Binder substitutions at a mixed polar and nonpolar surface of YwlF

How can a small protein grip a surface where charged, polar and greasy groups lie side by side? This site on the sugar phosphate isomerase YwlF mixes leucines and aromatic rings with acids, bases and exposed backbone, so a binder must cover nonpolar surface without stranding polar groups. All structures here are computed, and so is every verdict on whether binding rises, falls or holds; nothing is measured.

Target sequence: MKIAIAADHAGLPLKAEVAKVLTNLGHEVLDLGAHEYDAQDDYPDFARYVGNTIQHQQAERGVIVCGSGVGASVAANKMKGVRAAVCHDVYSAHQGVEHDDMNVLCLGARILGVEPAREVVAAFAGASFTGEERHRRRLEKVLAIEAAN

Starting design, a 65-residue minibinder: QRYARFRNMNDEELERQIEIESKKSPKFRRHAERLREQGLIPRLVLEIALGKAYPGAAPYVAAAL

Structure prediction before any mutation:
């Protein structure tokens, strides 16, 4: 699938590893930057870029890498059609997709080593929304909250 | 607002704006070329490359969409 990736300066080295994992799994990677280190860049810009690619159907999912991933997930979730979460364990990474139709994974480069990050990214990219009635019903309530605000 | 006119442009008009900005700023051109090579639509190319070339403009560019 097409997967957009982005990182601020804190996530830049780990983003390169994310790109490799996704490419090795056969995904098409859209790298939205950063491409060079810039201590003055701001994570909300990268969250917006990833969210825009999802909103325009240029990518199906996104991965954002920052210092902790927390702020990026907050910013990304302000965008309609984006369902972002910080996942630093394999279970939340695939279950969030399977049950909640999570489409943006946020990672903290200060939290996750390269090997766990590879496993988390693989779990996220390899999972599919199961489409069971209870999960669709709950997703519809999430979307209703988004639509009302 | 400087960027508000982009909201109503079609892809052809947006491509023309990308060409104009590319002549004004080597930084814009470098980012725009990288994004276009990845197959992003003109609207996203323009928005992202403007935000990278002119960081202070990013909120205003976002608002124009």

Each trial alters the working design, meaning the best binder so far, and is compared with it. Substituted residues always belong to the binder.

1. Binder Leu40, in a loop, rests against target Leu30. What does L40Y do? Result: The variant scores far below the working design and is dropped. The model finds no reliable bound arrangement, so new contacts cannot be read. The larger, hydroxyl-bearing ring may fit poorly where leucine meets leucine.

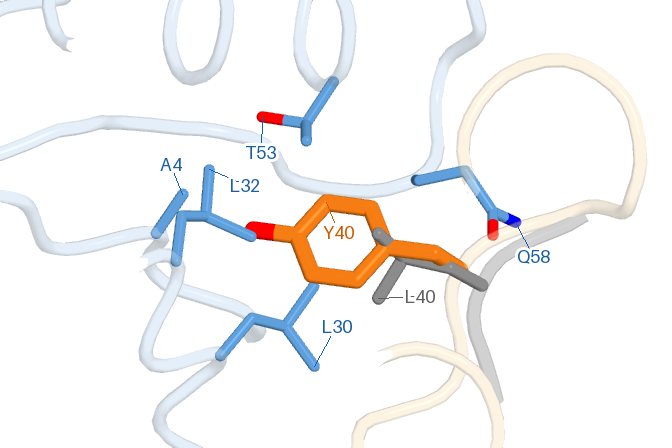
L40Y, laid onto the earlier design's pose, near target Leu30, Leu32, Thr53 and Gln58, with the old side chain gray, the new one orange and target residues blue. Here and below, any dashes link polar atoms that lie close in one sampled model; some don't hold up in repeat predictions, and the text doesn't count them.

2. Leu40 meets target Leu30. In helix 3, Leu44 lies against target Asn52, Thr53, His56 and Gln58, while Glu47 forms a salt bridge with target Arg48 and a hydrogen bond with Asn52. Ala58, in helix 4, grazes target Asp45 and Arg48. How do L40M, L44I, E47Y and A58S fare together? Result: They underperform greatly in silico and are discarded. The binder has no dependable placement. Even methionine and isoleucine differ from leucine in shape, but no single substitution can be blamed.

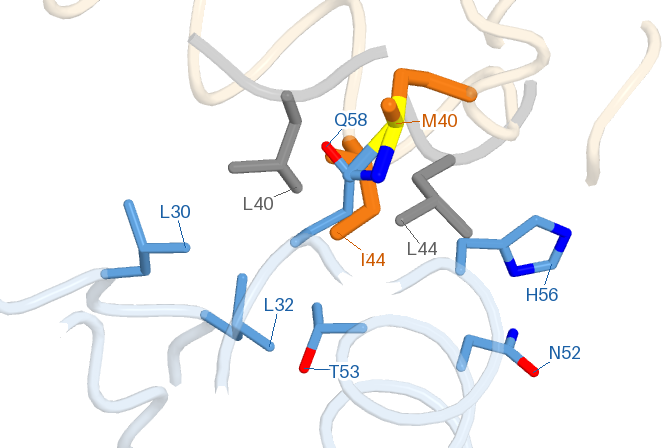
L44I and L40M with target Leu30, Leu32, Asn52, Thr53, His56 and Gln58.

3. Arg34, in helix 2, touches and hydrogen-bonds to target His35 and pairs with Glu36. Loop residue Gly39 brushes target Gln58, Glu47 engages target Arg48 and Asn52, and Ile48, in helix 3, leans on target Tyr49. What follows from R34K, G39L, E47Y and I48M? Result: The predicted effect is strongly negative, and the working design stands. No trustworthy complex emerges, leaving altered charge pairing, packing and loop flexibility as inseparable possible causes.

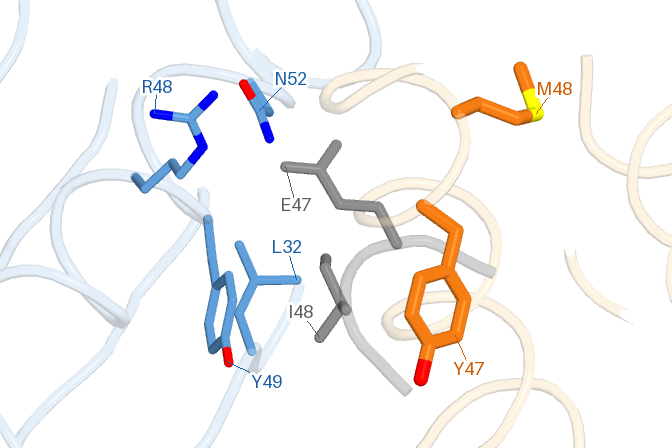
E47Y and I48M with target Leu32, Arg48, Tyr49 and Asn52.

4. Leu40 contacts target Leu30. What happens with L40G? Result: This variant comes out far behind in the prediction and is not kept. Its placement is uncertain. Glycine removes the side chain and loosens the backbone; taken with tyrosine, it suggests that the position needs a medium-sized nonpolar group, either for the target or for the loop's own shape.

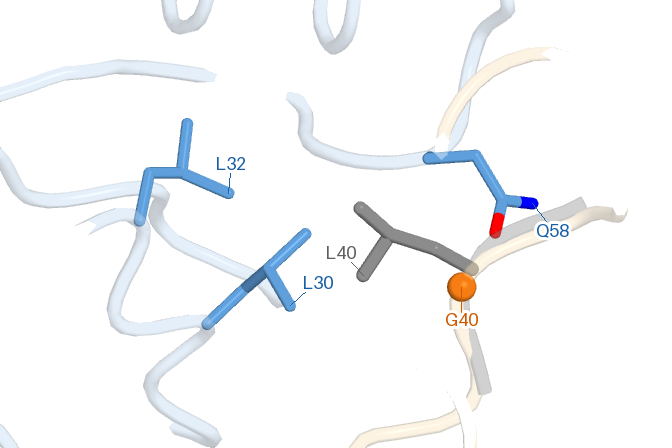
L40G with target Leu30, Leu32 and Gln58.

5. Loop residue Ile41 sits against target His56 and Gln58, and its backbone hydrogen-bonds to Gln58. Glu47 bonds with target Arg48 and Asn52. What is the effect of I41A with E47R? Result: The pair is predicted to bind much more weakly and is set aside. No bound geometry is reliable. Alanine offers less nonpolar surface, and the new arginine could repel target Arg48; either might be responsible.

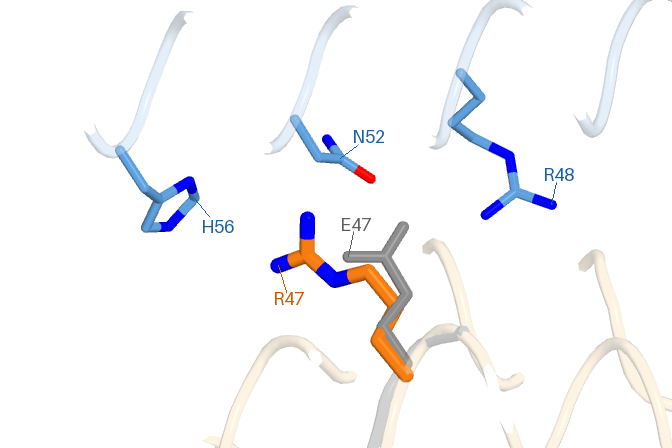
E47R with target Arg48, Asn52 and His56.

6. Arg34 touches and hydrogen-bonds to target His35 and forms a salt bridge with Glu36. How does R34H compare? Result: It scores below the working design, which keeps its arginine. The new histidine preserves both interactions with target His35 but loses the salt bridge. Being shorter and mostly uncharged, it is probably a poorer partner for target Glu36.

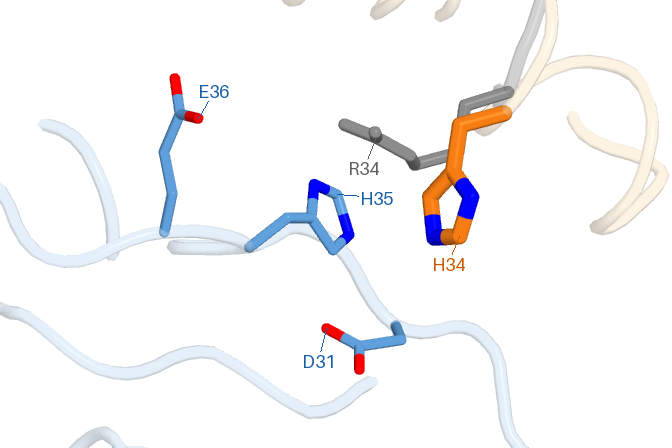
R34H with target Asp31, His35 and Glu36.

7. His31, in helix 2, has no lasting target contact, and Ala62, in helix 4, touches target Arg48. What do H31S and A62G do? Result: Predicted binding is about unchanged, and neither is adopted. Neither Ser31 nor Gly62 holds a contact. Binder Glu47 loses its salt bridge to target Arg48, while binder Leu35 settles against target Leu32. The lost contacts may matter little, or the gain may offset them.

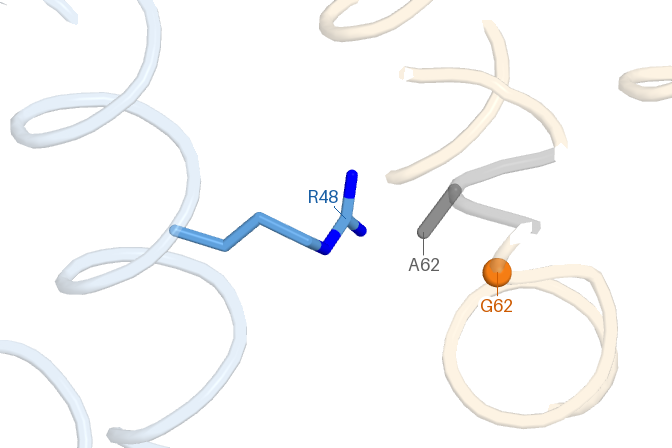
A62G with target Arg48.

8. Leu44 lies against target Asn52, Thr53, His56 and Gln58. What comes of L44Y? Result: Tyrosine underperforms by a wide margin in silico, so leucine stays. The model cannot place the variant with confidence. Although these target residues are polar, the space among them probably suits a compact aliphatic group better than a rigid ring.

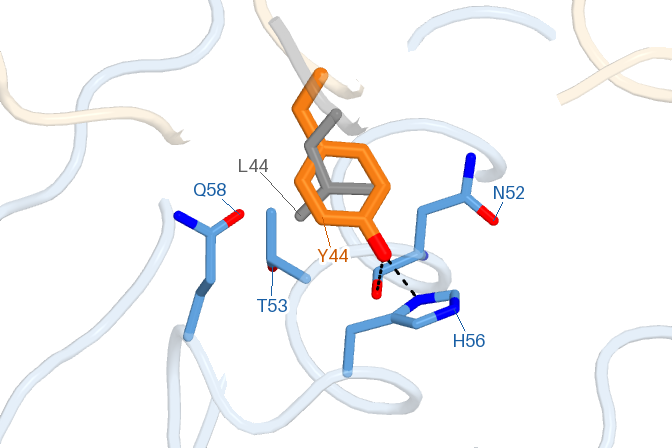
L44Y with target Asn52, Thr53, His56 and Gln58.

9. Binder Lys52, in helix 3, hydrogen-bonds to the backbone of target Leu32. What does K52Q do? Result: The variant is predicted to bind more tightly and becomes the working design. Gln52 keeps that hydrogen bond and also lies against target Tyr49. A neutral amide can serve the backbone without the cost of partly burying a charge, which, with the added packing, may explain the gain.

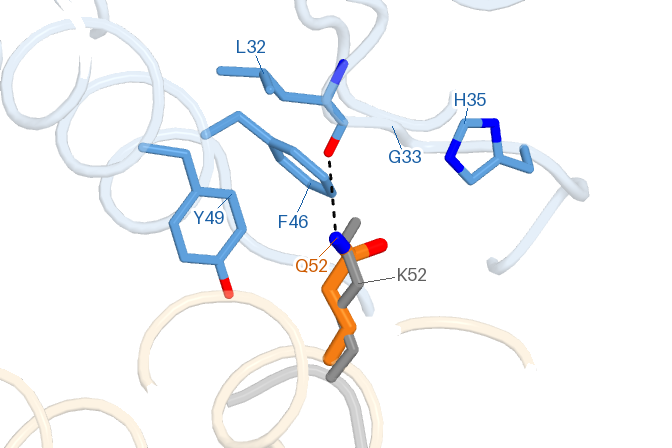
K52Q with target Leu32, Gly33, His35, Phe46 and Tyr49.

10. Glu47 pairs with target Arg48 and hydrogen-bonds to target Asn52, while Tyr60, in helix 4, makes no persistent target contact. How do E47F and Y60E fare? Result: The pair comes out ahead in the prediction, and both are carried forward. Neither new residue touches the target steadily, but the binder's terminal Leu65 now meets target Asn52 and His56. A repositioned tail might be the benefit, though neither substitution can be credited alone. The Glu47 salt bridge appears dispensable.

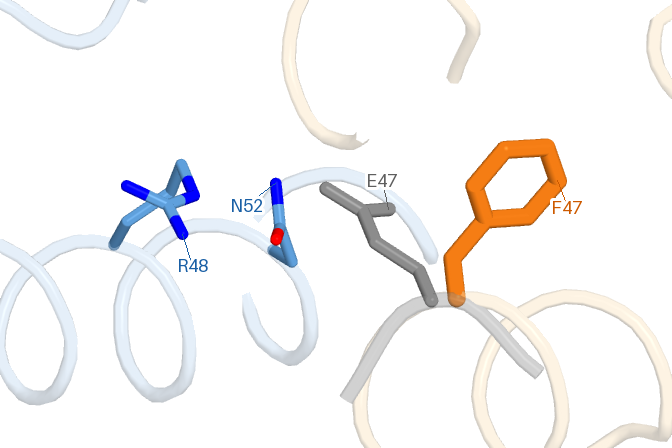
E47F with target Arg48 and Asn52.

11. Arg34 contacts target His35 and Glu36, Gly39 skims target Gln58, and Leu40 meets target Leu30. Binder Gln52 hydrogen-bonds to the target's Leu32 backbone and both touches and bonds with Tyr49. What results from R34E, G39K, L40W and Q52N? Result: The set scores far below the working design and is rejected. No credible complex is found. An acid facing target Glu36, a crowded loop and an amide with shorter reach are all plausible costs.

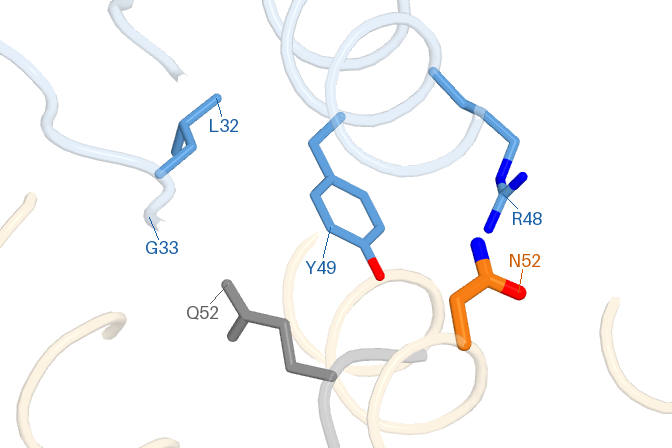
Q52N, laid onto the earlier design's pose, with target Leu32, Gly33, Arg48 and Tyr49.

12. Arg34 engages target His35 and Glu36, Leu40 touches target Leu30, Ala62 meets target Arg48, and Leu65 rests on target Asn52 and His56. What do R34Y, L40G, A62Y and L65Y do together? Result: The predicted effect is large and negative, and none is retained. The binder's position is unresolved. L40G is very costly alone in trial 4, so this says little about the tyrosines.

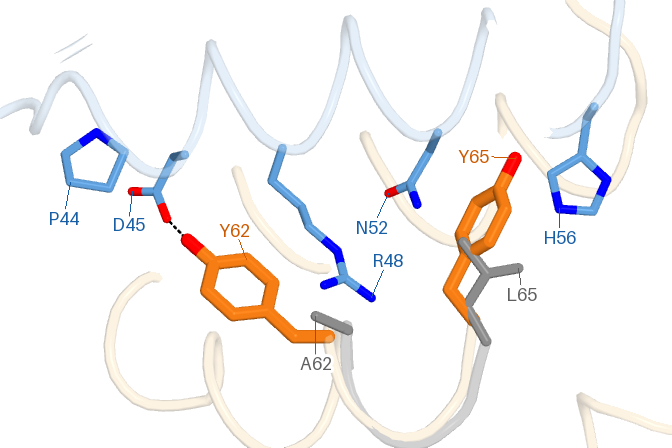
A62Y and L65Y with target Pro44, Asp45, Arg48, Asn52 and His56.

13. Loop residue Asn8 has no stable target contact. Gln38, in helix 2, lies on target Leu30 and Asp31 and hydrogen-bonds to the Asp31 backbone. Ile41 and Leu44 together cover target Asn52, Thr53, His56 and Gln58. How do N8G, Q38A, I41T and L44T compare? Result: Binding is predicted to be far weaker, so the working design is unchanged. No dependable arrangement appears. Alanine cannot make the glutamine's bond, and the threonines offer less nonpolar surface, but their shares are unknown.

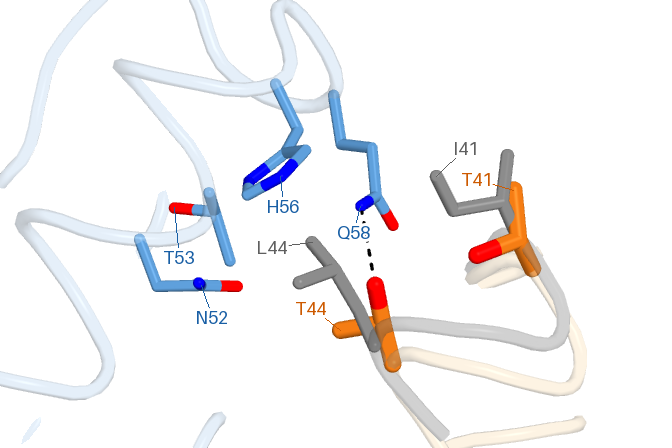
L44T and I41T with target Asn52, Thr53, His56 and Gln58.

14. Gln38 contacts target Leu30 and Asp31, Leu44 lies in the target patch around Thr53, and Leu65 touches target Asn52 and His56. The backbone of Gly51, in helix 3, hydrogen-bonds to target Tyr49. What follows from Q38L, L44N, G51A and L65I? Result: The variant falls far behind in the prediction and is dropped. Leu38 keeps only target Leu30, Asn44 trades its packing for a hydrogen bond to target Gln58, and Ala51 touches target Tyr49 instead of bonding to it. Ile65 disengages, and binder Leu40 loses target Leu30. The new interactions probably cannot repay these scattered losses.

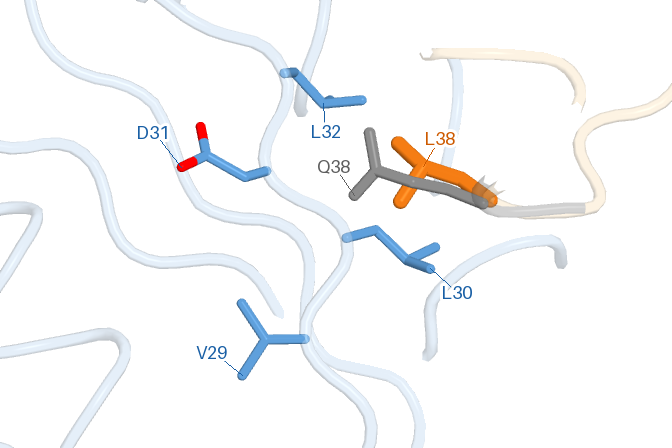
Q38L with target Val29, Leu30, Asp31 and Leu32.

15. Leu44 still touches target Asn52, Thr53, His56 and Gln58. What does L44H do? Result: Histidine scores far below leucine and is not adopted. Its bound geometry cannot be trusted. As with tyrosine, a flat ring bearing polar atoms seems a poor replacement for a branched hydrocarbon here.

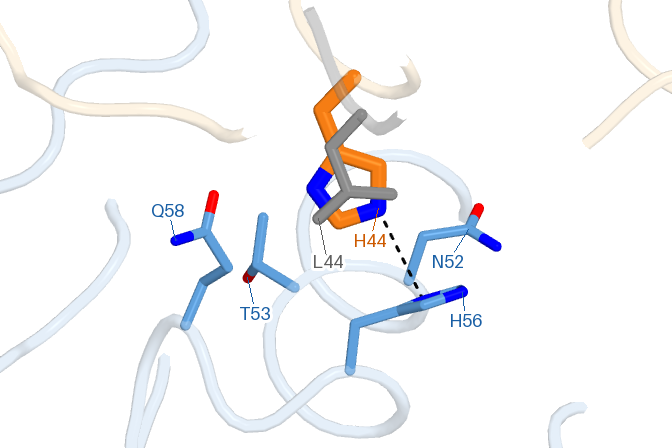
L44H with target Asn52, Thr53, His56 and Gln58.

16. Gln1, at the start of the chain, and Pro59, in helix 4, lack steady target contacts. Leu35, in helix 2, grazes target Leu32, and Leu65 rests on target Asn52 and His56. How do Q1N, L35Y, P59D and L65F fare? Result: They outperform the working design in silico, and all are carried forward. Tyr35 lies against target Leu32 and His35, hydrogen-bonding to the former's backbone and to the latter. Phe65 keeps the leucine's partners, Asn1 stays free, and Asp59 sits near the like-charged target Asp45. Binder Lys27 gains a salt bridge to target Glu36 and Ala58 meets target Asp45, while Leu40 eases off target Leu30 and Leu44 off His56. Tyrosine's combination of ring and hydroxyl is a plausible contributor, but is not tested alone.

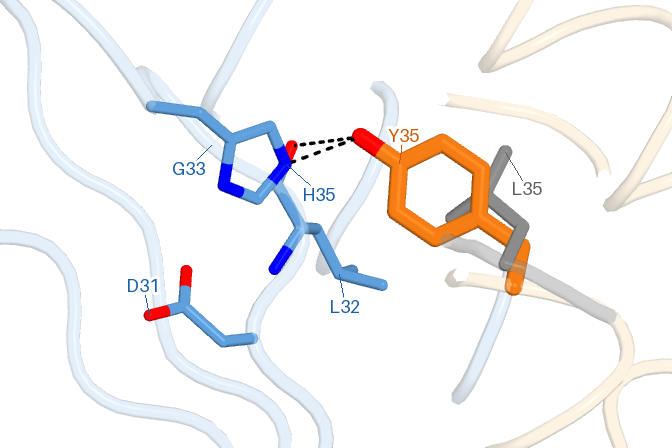
L35Y with target Asp31, Leu32, Gly33 and His35.

17. Leu40 now only brushes target Leu30, Leu32, Thr53 and Gln58. Ile41 contacts target His56 and Gln58, Leu44 target Asn52, Thr53 and Gln58, and Phe65 target Asn52 and His56. What do L40Q, I41V, L44E and F65L do? Result: The predicted effect is strongly negative, and the working design stands. Gln40 remains peripheral, Val41 keeps target Gln58 but loses His56, and Leu65 only skims target Asn52. Glu44 touches target Thr53 and His56, hydrogen-bonding to the latter. Binder Lys27 loses its salt bridge and Tyr35 its bond to the target backbone. Thinner nonpolar cover and a partly buried charge may together unsettle the interface.

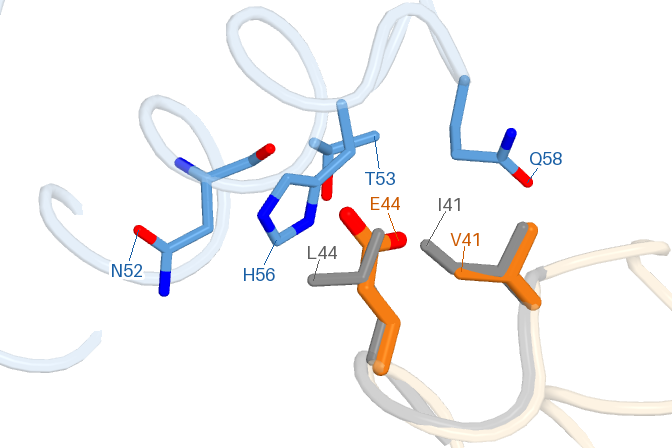
L44E and I41V with target Asn52, Thr53, His56 and Gln58.

The best design overall comes from trial 16 and carries Q1N, L35Y, E47F, K52Q, P59D, Y60E and L65F. It is predicted to bind far more tightly than the starting design, with a confidently modelled interface.

Final sequence: NRYARFRNMNDEELERQIEIESKKSPKFRRHAERYREQGLIPRLVLFIALGQAYPGAADEVAAAF

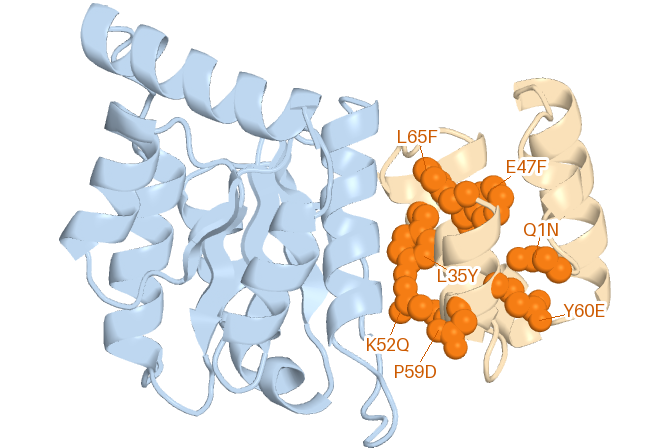
The whole final complex, with the target pale blue, the binder pale orange and side chains that differ from the start as orange spheres.

What does this target want? The predictions favor nonpolar cover over its Asn52, Thr53, His56 and Gln58 patch, supplied by binder Ile41, Leu44 and Phe65, with Ile48 against target Tyr49. They also favor leucine at binder position 40, although its final contacts are light. Along the target's Leu30 to His35 stretch, they favor neutral side chains that both pack and hydrogen-bond to exposed backbone: binder Gln38, Tyr35 and Gln52, of which only Gln52 is tested alone.

Target Glu36 appears to want a positive partner, initially binder Arg34 and finally Lys27, while binder His31 and Arg34 rest on target His35. Target Arg48 is met by small binder residues, Ala58 and Ala62, and seems to need no salt bridge. Binder Asp59 is tolerated near target Asp45 without evidence that it helps. The predictions argue most directly against tyrosine or glycine at binder position 40, tyrosine or histidine at 44, and removing the positive charge at 34 while it pairs with target Glu36. Combined substitutions also caution against smaller or more polar side chains at binder positions 41 and 44.